User: The target is the N-terminal region of a bacterial pyrrolysyl-tRNA synthetase: MVAETKKRYYRKNVQLFDLLEQMKLWPSKSGYLHGVKSIEKRGNVAIVTTHCGQSFRVYNSRSSRAARWLRNKWVVRPCPKCKVPEWKLEKYSKTFFDNSYGSDLVHKNKID

The starting design is an 84-residue minibinder: GDEDDPYYQPQPGQTLLDVIEMVYDEVLEMIEELRYTRRMIRESLRAGDFYMARLYMRQFRIQRIEYREAVRRLIRLIRRYLAQ

The predicted pose of the binder on its target:
Amino acid sequence: MVAETKKRYYRKNVQLFDLLEQMKLWPSKSGYLHGVKSIEKRGNVAIVTTHCGQSFRVYNSRSSRAARWLRNKWVVRPCPKCKVPEWKLEKYSKTFFDNSYGSDLVHKNKID
Amino acid sequence: GDEDDPYYQPQPGQTLLDVIEMVYDEVLEMIEELRYTRRMIRESLRAGDFYMARLYMRQFRIQRIEYREAVRRLIRLIRRYLAQ
């Protein structure tokens, strides 16, 4: 962990589209981790569709919230409607799930 | 250094001011993330959930490092702009 700080844990070629293709996961602004069903790229823009039926436009960026959250694996809760399979969650790491607060939040916030 | 990172150099059709605005927006987002994480630490401690408090504290420490780097980058970009 300390050695990664010396090299900076972000990298020049690790952008949002790369992270999305690798993980097929979307961390919402409300702290929920959604399963990505499809990614339709059109140049620098993509349409992301989640298994729970949400669709939104995203731009390929290294610095956006979702890119930083996927790269650093900030604490999130799995979306219950997405039924994210265990092998996708393993790409994000179980140690960062908020198991203590999982049932109390209503899924009201818009996806980023 | 930051001078070598293509994300922080103007791309075709982009000005140095456009890059500064992008980094400034990044800094603003990081401030909100820091506030959220600090709130979650506080709420975890109130609930007696020391496991989650430790996870959020680790996250907060890393977020502070990223925030400081973004602020330094913003300052360097502004200095470059003023020097041209």
């Amino acid at each position: 962990m300390v050695a990664e700080t010396k090299k900076r844990y972000y990298r020049k070629n690790v952008q949002l589209f790369d992270l999305l293709e690798q993980m097929k996961l979307w961390p919402s602004k409300s702290g929920y981790l959604h399963g990505v069903k499809s990614i339709e790229k059109r140049g620098n823009v993509a349409i992301v569709t989640t298994h729970c039926g949400q669709s939104f436009r995203v731009y390929n960026s290294r610095s956006s919230r979702a890119a930083r959250w996927l790269r650093n694996k900030w604490v999130v809760r799995p979306c219950p409607k997405c039924k994210v399979p265990e092998w996708k969650l393993e790409k994000y790491s179980k140690t960062f799930f908020d198991n203590s607060y999982g049932s109390d939040l209503v899924h009201k916030n818009k996806i980023d | 250094g930051d001078e070598d990172d293509p994300y922080y150099q103007p791309q075709p059709g982009q000005t140095l001011l456009d890059v500064i605005e992008m980094v400034y927006d990044e800094v603003l987002e990081m401030i909100e993330e820091l506030r959220y994480t600090r709130r979650m630490i506080r709420e975890s401690l109130r609930a007696g959930d020391f496991y989650m408090a430790r996870l959020y504290m680790r996250q907060f420490r890393i977020q502070r490092i990223e925030y400081r780097e973004a602020v330094r980058r913003l300052i360097r970009l502004i200095r470059r702009y003023l020097a041209q």

Where do they meet?

Reply: The binder's opening loop reaches target Ser61 and Arg62, its first helix lies against target Ser63, Arg68 and Trp69, and its second helix covers target Asn72, Trp74 and Val75. All structures and effects on binding here are computational predictions, not measurements.

User: What happens in the first trial, swapping binder Glu33 to Leu?

Reply: Predicted binding is reduced. Glu33, in the first helix, forms a salt bridge with target Arg68 and a hydrogen bond with target Trp69. Leucine can make neither, and the variant has no reliable placement.

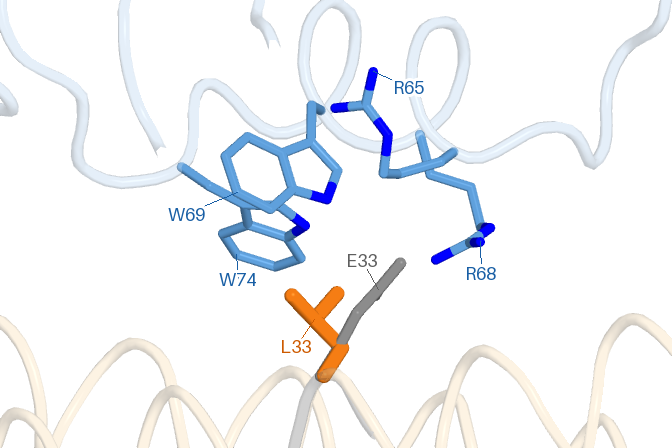
Glu33 to Leu overlaid on the earlier pose, with the old side chain gray, the new one orange, and target Arg68 and Trp69 among the residues in blue. Throughout, dashed lines are the polar contacts of just the one model drawn; the text goes by what most predictions agree on, which may be fewer bonds.

User: What about Tyr8 to Gln with Glu33 to Gln?

Reply: The pair is disfavored by the calculation. Tyr8, in the loop, rests against target Arg62 and hydrogen bonds to it. Its ring and Glu33's charge go together, leaving the pose uncertain and neither swap singled out.

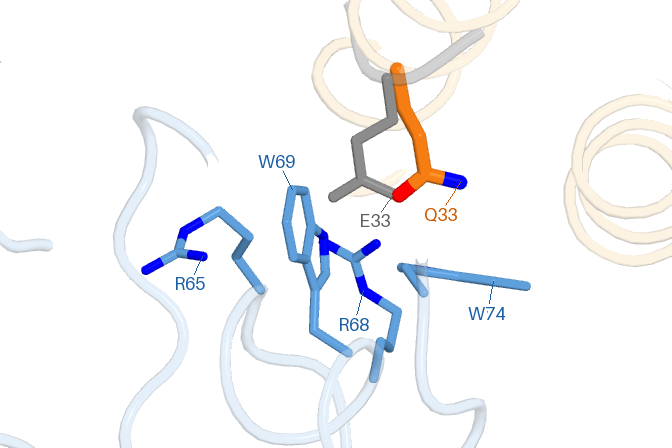
Glu33 to Gln on the earlier pose, near target Arg68 and Trp69.

User: And Asp5 to Gln with Glu33 to Trp?

Reply: This is a poorer predicted binder, with no dependable pose. It removes the charges behind the salt bridges from loop residue Asp5 to target Arg62 and from Glu33 to target Arg68. Either loss could matter.

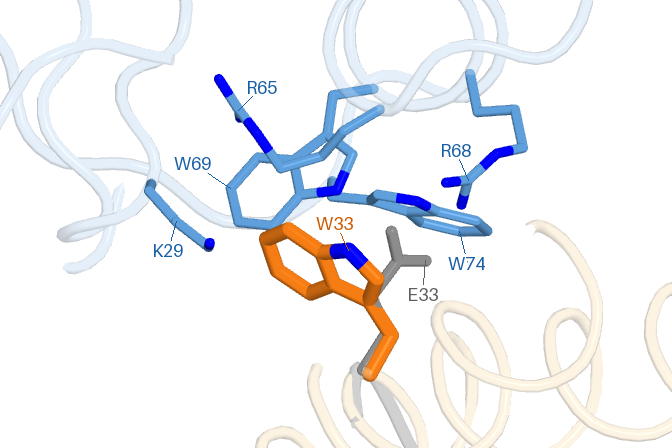
Glu33 to Trp on the earlier pose, near target Arg68, Trp69 and Trp74.

User: Glu33 to Tyr with Ile62 to Val?

Reply: That is computed to be unfavorable. Tyrosine lacks Glu33's charge, while valine shortens a second-helix side chain that lies against target Trp74. No clear pose emerges, and the starting design remains the best design so far.

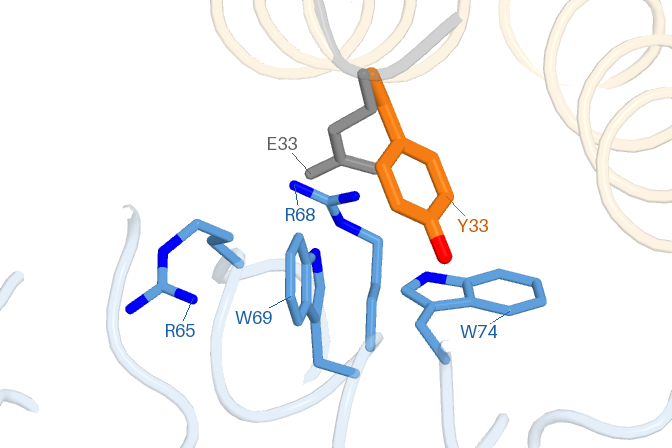
Glu33 to Tyr on the earlier pose, beside target Arg68 and Trp69.

User: How about Gln9 to Asn with Glu66 to Asp?

Reply: Predicted binding is greatly improved, and both swaps carry forward. Loop position 9 has no lasting target contact before or after. In the second helix, Glu66 hydrogen bonds to target Asn72, whereas the shorter Asp only grazes target Asn72 and Trp74.

The binder shifts: Glu29 gains a hydrogen bond to the backbone of target Arg65, Tyr36 settles against target Ser30 and bonds to its backbone, and Tyr8 loses its packing against target Arg62. This repositioning may explain the gain, but neither swap can be credited alone.

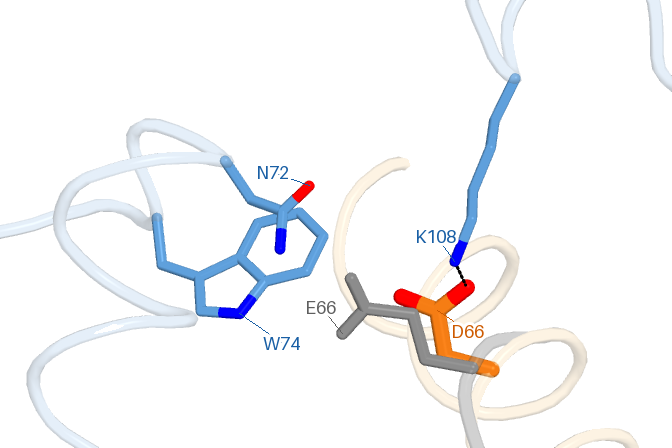
Glu66 to Asp in the new pose, with target Asn72 and Trp74.

User: What does Tyr7 to Glu do on that background?

Reply: It is predicted to bind more weakly. Tyr7, in the loop, hydrogen bonds to target Ser61 and lies against target Arg62 and Ser63. Glutamate still contacts that stretch, but the pose moves. Binder Glu26 takes over Glu29's salt bridge to target Arg68, and the newly gained backbone bonds disappear, which may be the cost.

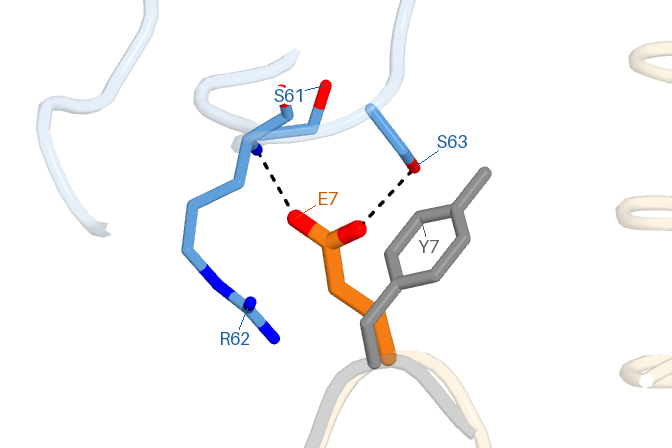
Tyr7 to Glu in the new pose, with target Ser61, Arg62 and Ser63.

User: And Asp66 to Lys?

Reply: This is a better predicted binder and becomes the best design so far. Where aspartate only brushes target Asn72 and Trp74, lysine packs against both and hydrogen bonds to Asn72. Its long hydrocarbon stem plausibly suits the tryptophan ring. As the pose adjusts, Tyr7 also bonds to the backbone of target Arg62, and Glu26 leans on target Arg68.

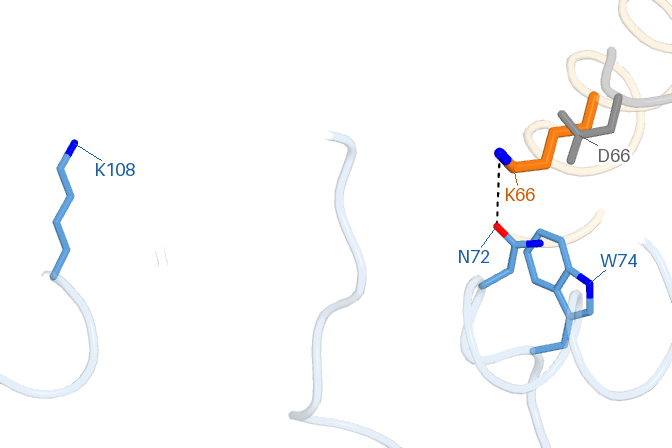
Asp66 to Lys, with target Asn72 and Trp74.

User: Asp5 to Tyr?

Reply: The calculation disfavors it. The salt bridge to target Arg62 vanishes, and tyrosine finds no stable partner. Binder Tyr7 also loses hydrogen bonds to target Ser61, Arg62 and Ser63, suggesting that Asp5 holds the loop in place.

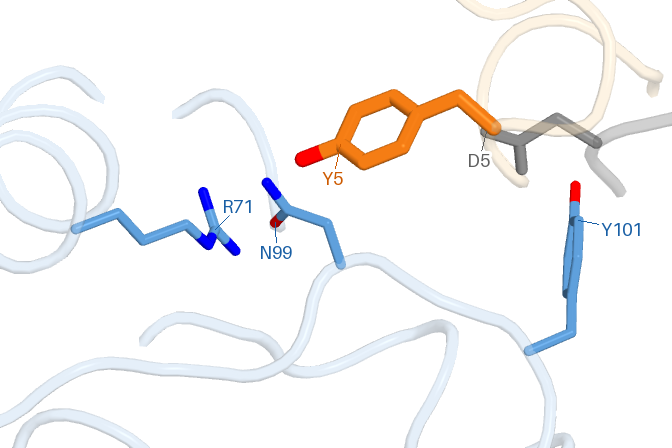
Asp5 to Tyr in the new pose, with target Arg71, Asn99 and Tyr101.

User: What about Asp5 to His?

Reply: Predicted binding is sharply reduced. Histidine merely skims target Ser100, and the same salt bridge and Tyr7 bonds are lost. New contacts in the shifted pose, including binder Pro6 against target Tyr9, apparently cannot compensate.

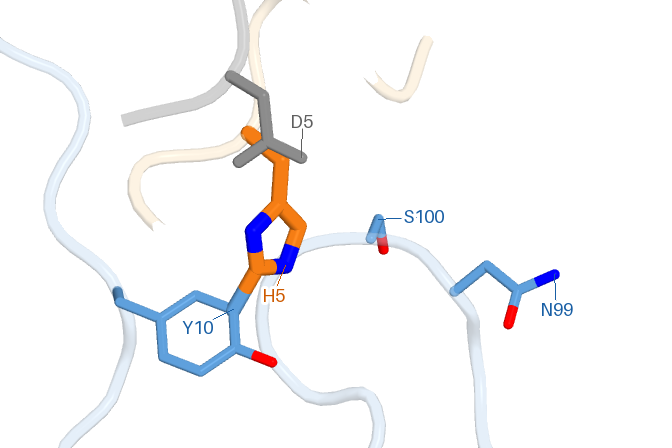
Asp5 to His in the new pose, with target Tyr10, Asn99 and Ser100.

User: Tyr8 to Trp with Glu33 to Gly?

Reply: This is a much poorer predicted binder, without a trustworthy pose. Tyr8 now has little contact with target Arg62, but Glu33 still engages target Arg68 and Trp69. Glycine removes that side chain and may loosen the helix, though the trial cannot separate the swaps.

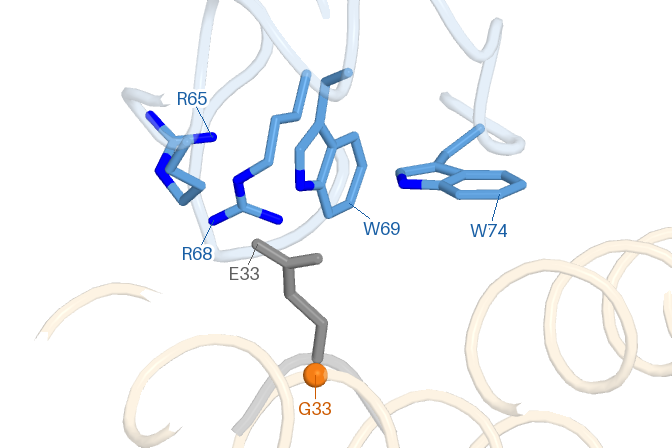
Glu33 to Gly on the earlier pose, near target Arg68 and Trp69.

User: How do Glu29 to Asp and Glu32 to Asp fare together?

Reply: Predicted binding is essentially unchanged, and these first-helix swaps are not kept. Asp29 retains the salt bridge to target Arg68 as the pose shifts, so a shorter acid seems tolerated. Position 32 goes from no consistent contact to grazing target Lys29.

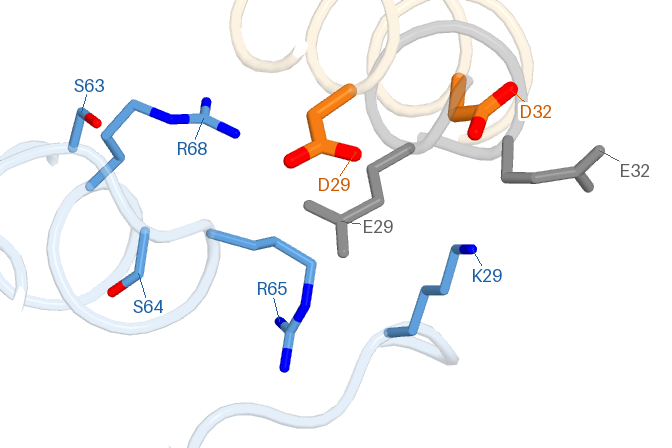
Glu29 to Asp and Glu32 to Asp, with target Lys29 and Arg68.

User: Gln63 to Trp?

Reply: It is strongly disfavored by the calculation. Gln63, in the second helix, sits against target Trp74, while tryptophan meets target Tyr9 and Lys91 instead. Binder Glu26 and Tyr36 lose packing too, so the bulky ring may not fit the earlier arrangement.

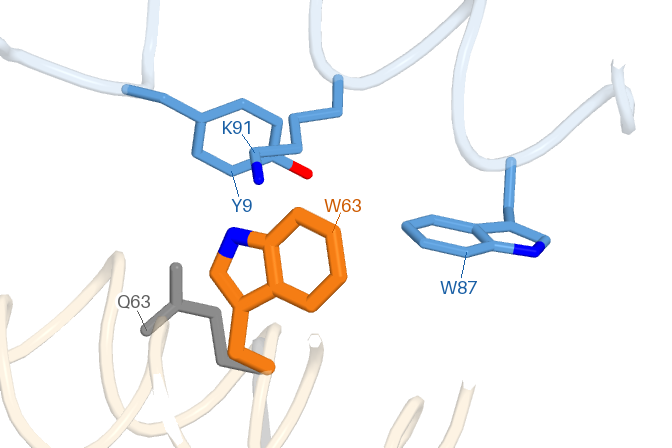
Gln63 to Trp in the new pose, with target Tyr9, Trp87 and Lys91.

User: And Glu26 to Lys?

Reply: The variant is predicted to bind far more weakly and cannot be placed reliably. Glu26, in the first helix, lies against target Ser63 and Arg68, where a positive charge would probably be repelled.

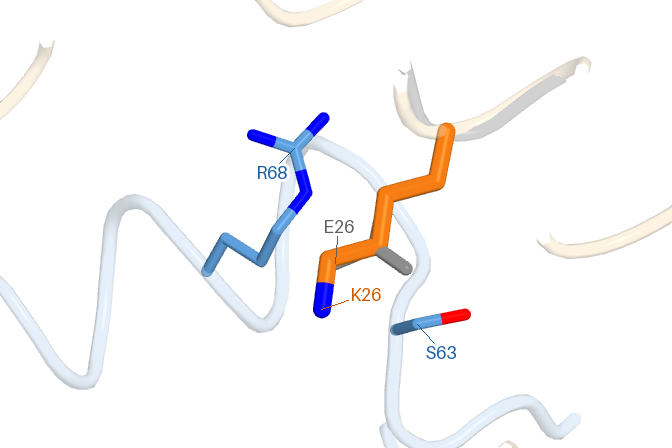
Glu26 to Lys on the earlier pose, beside target Ser63 and Arg68.

User: What about Glu33 to Phe?

Reply: That is computed to be highly unfavorable, with no settled pose. A ring could in principle pack against target Trp69, but it cannot replace the hydrogen bond there or the salt bridge to target Arg68.

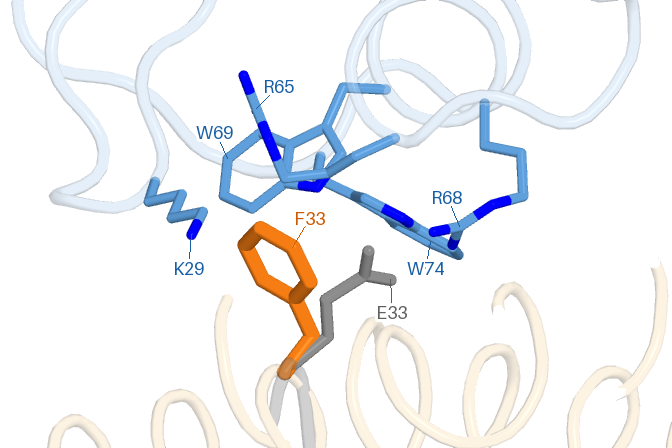
Glu33 to Phe on the earlier pose, near target Arg68, Trp69 and Trp74.

User: And Glu33 to Gln alone?

Reply: Predicted binding is greatly reduced, and the pose is again uncertain. Glutamine keeps glutamate's approximate size and can hydrogen bond, so the negative charge facing target Arg68 is probably what matters.

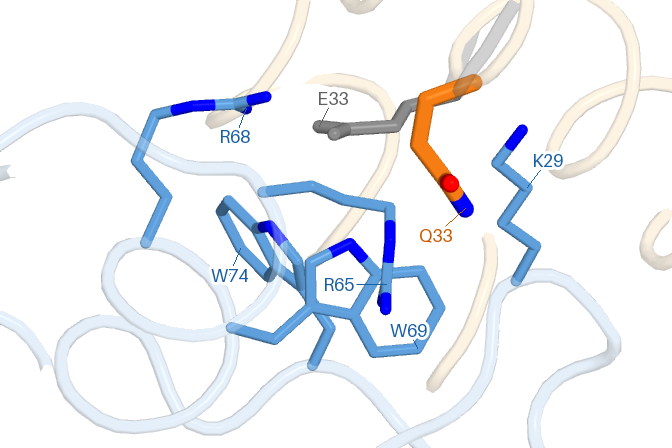
Glu33 to Gln on the earlier pose, with target Arg65, Arg68 and Trp69.

User: Thr37 to Ser with Lys66 to Glu?

Reply: Together they give a far poorer predicted binder. Ser37, in the first helix, brushes target Trp74, where threonine has no regular contact. Glu66 keeps a hydrogen bond to target Asn72 and adds one to target Tyr101, plus a salt bridge to target Arg71. However, lysine's packing is gone, and Tyr7 loses bonds to target Ser61 and Arg62. Those losses may outweigh the gains, though neither swap is isolated.

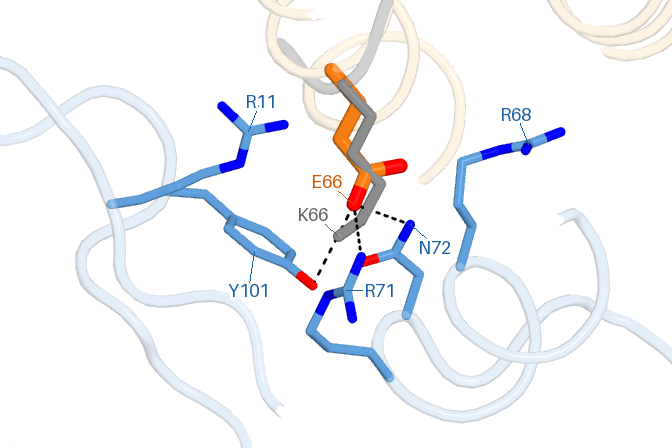
Lys66 to Glu in the new pose, with target Arg71, Asn72 and Tyr101.

User: What does Met30 to Tyr do?

Reply: It is predicted to bind more weakly. Either side chain rests on target Arg68 from the first helix. With tyrosine, Glu29 gains packing on that arginine, but Glu26 loses it, and Glu33 stops packing against target Trp69. The rigid ring may disturb its neighbors.

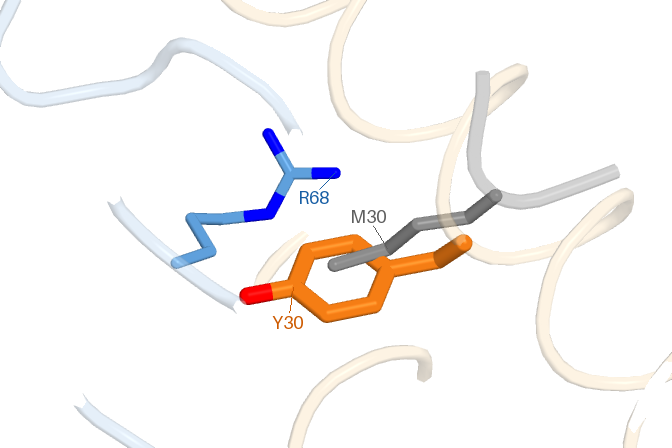
Met30 to Tyr, with target Arg68.

User: Met40 to Tyr?

Reply: Predicted binding is reduced. Met40, in the first helix, hardly reaches target Arg77, whereas tyrosine nestles against target Lys29, Ser30, Gly31 and Trp69 and makes backbone hydrogen bonds. Yet the binder shifts, losing Asp5's salt bridge and Tyr7's bonds to target Ser61 and Arg62. The local gain seems to come at the loop's expense.

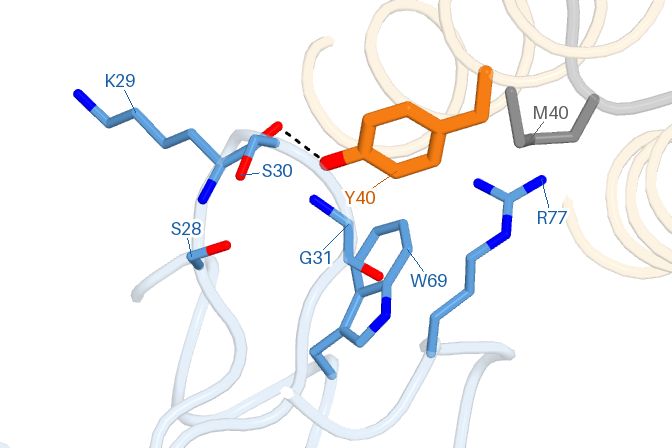
Met40 to Tyr, with target Lys29, Ser30, Gly31 and Trp69.

User: And Met30 to Lys?

Reply: The calculation strongly disfavors it and gives no convincing pose. Methionine offers target Arg68 a neutral, flexible surface, while lysine probably brings like charges together.

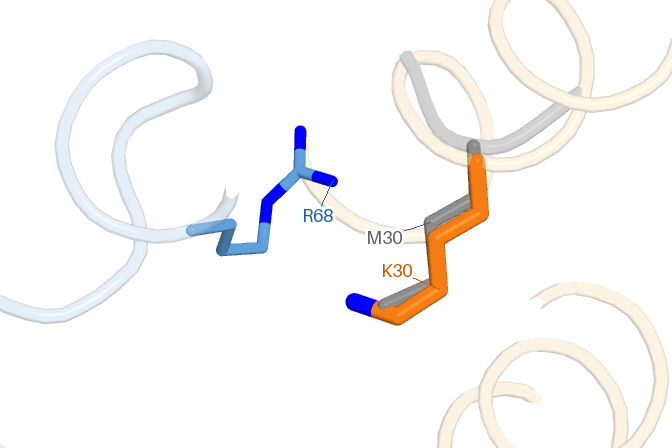
Met30 to Lys on the earlier pose, beside target Arg68.

User: Which design is best overall?

Reply: The one carrying Gln9 to Asn and Glu66 to Lys, a far better predicted binder than the start, with a confidently modelled interface: GDEDDPYYNPQPGQTLLDVIEMVYDEVLEMIEELRYTRRMIRESLRAGDFYMARLYMRQFRIQRIKYREAVRRLIRLIRRYLAQ

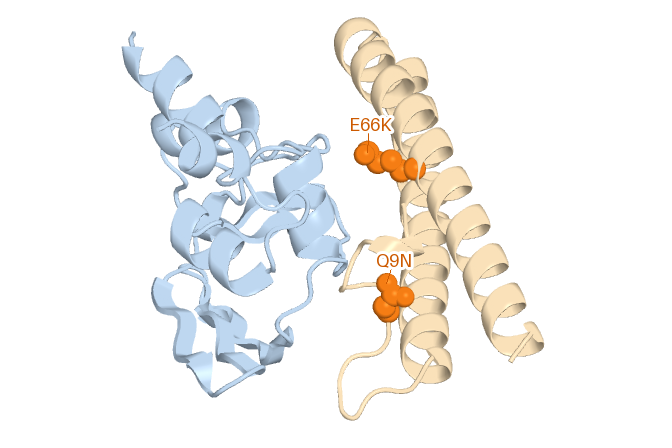
The final complex, with the target pale blue, the binder pale orange, and binder Asn9 and Lys66 as orange spheres.

User: What does this target want from a binder?

Reply: The predictions favor acids and neutral packing around target Arg68: Glu33 especially, along with Glu26, Glu or Asp at 29, and a flexible Met30. In the binder's loop, they favor Asp5 paired with target Arg62, and Tyr7 along target Ser61 to Ser63. Binder Tyr36 and Tyr56, never varied, add aromatic packing. Around target Trp74, the preferred design places Gln59, Ile62, Gln63 and a long Lys66 that also bonds to target Asn72.

The predictions argue against removing the charge at binder positions 5 or 33, putting lysine at 26 or 30, and adding bulky rings at 30, 40 or 63, where any new contacts come with the loss of established ones.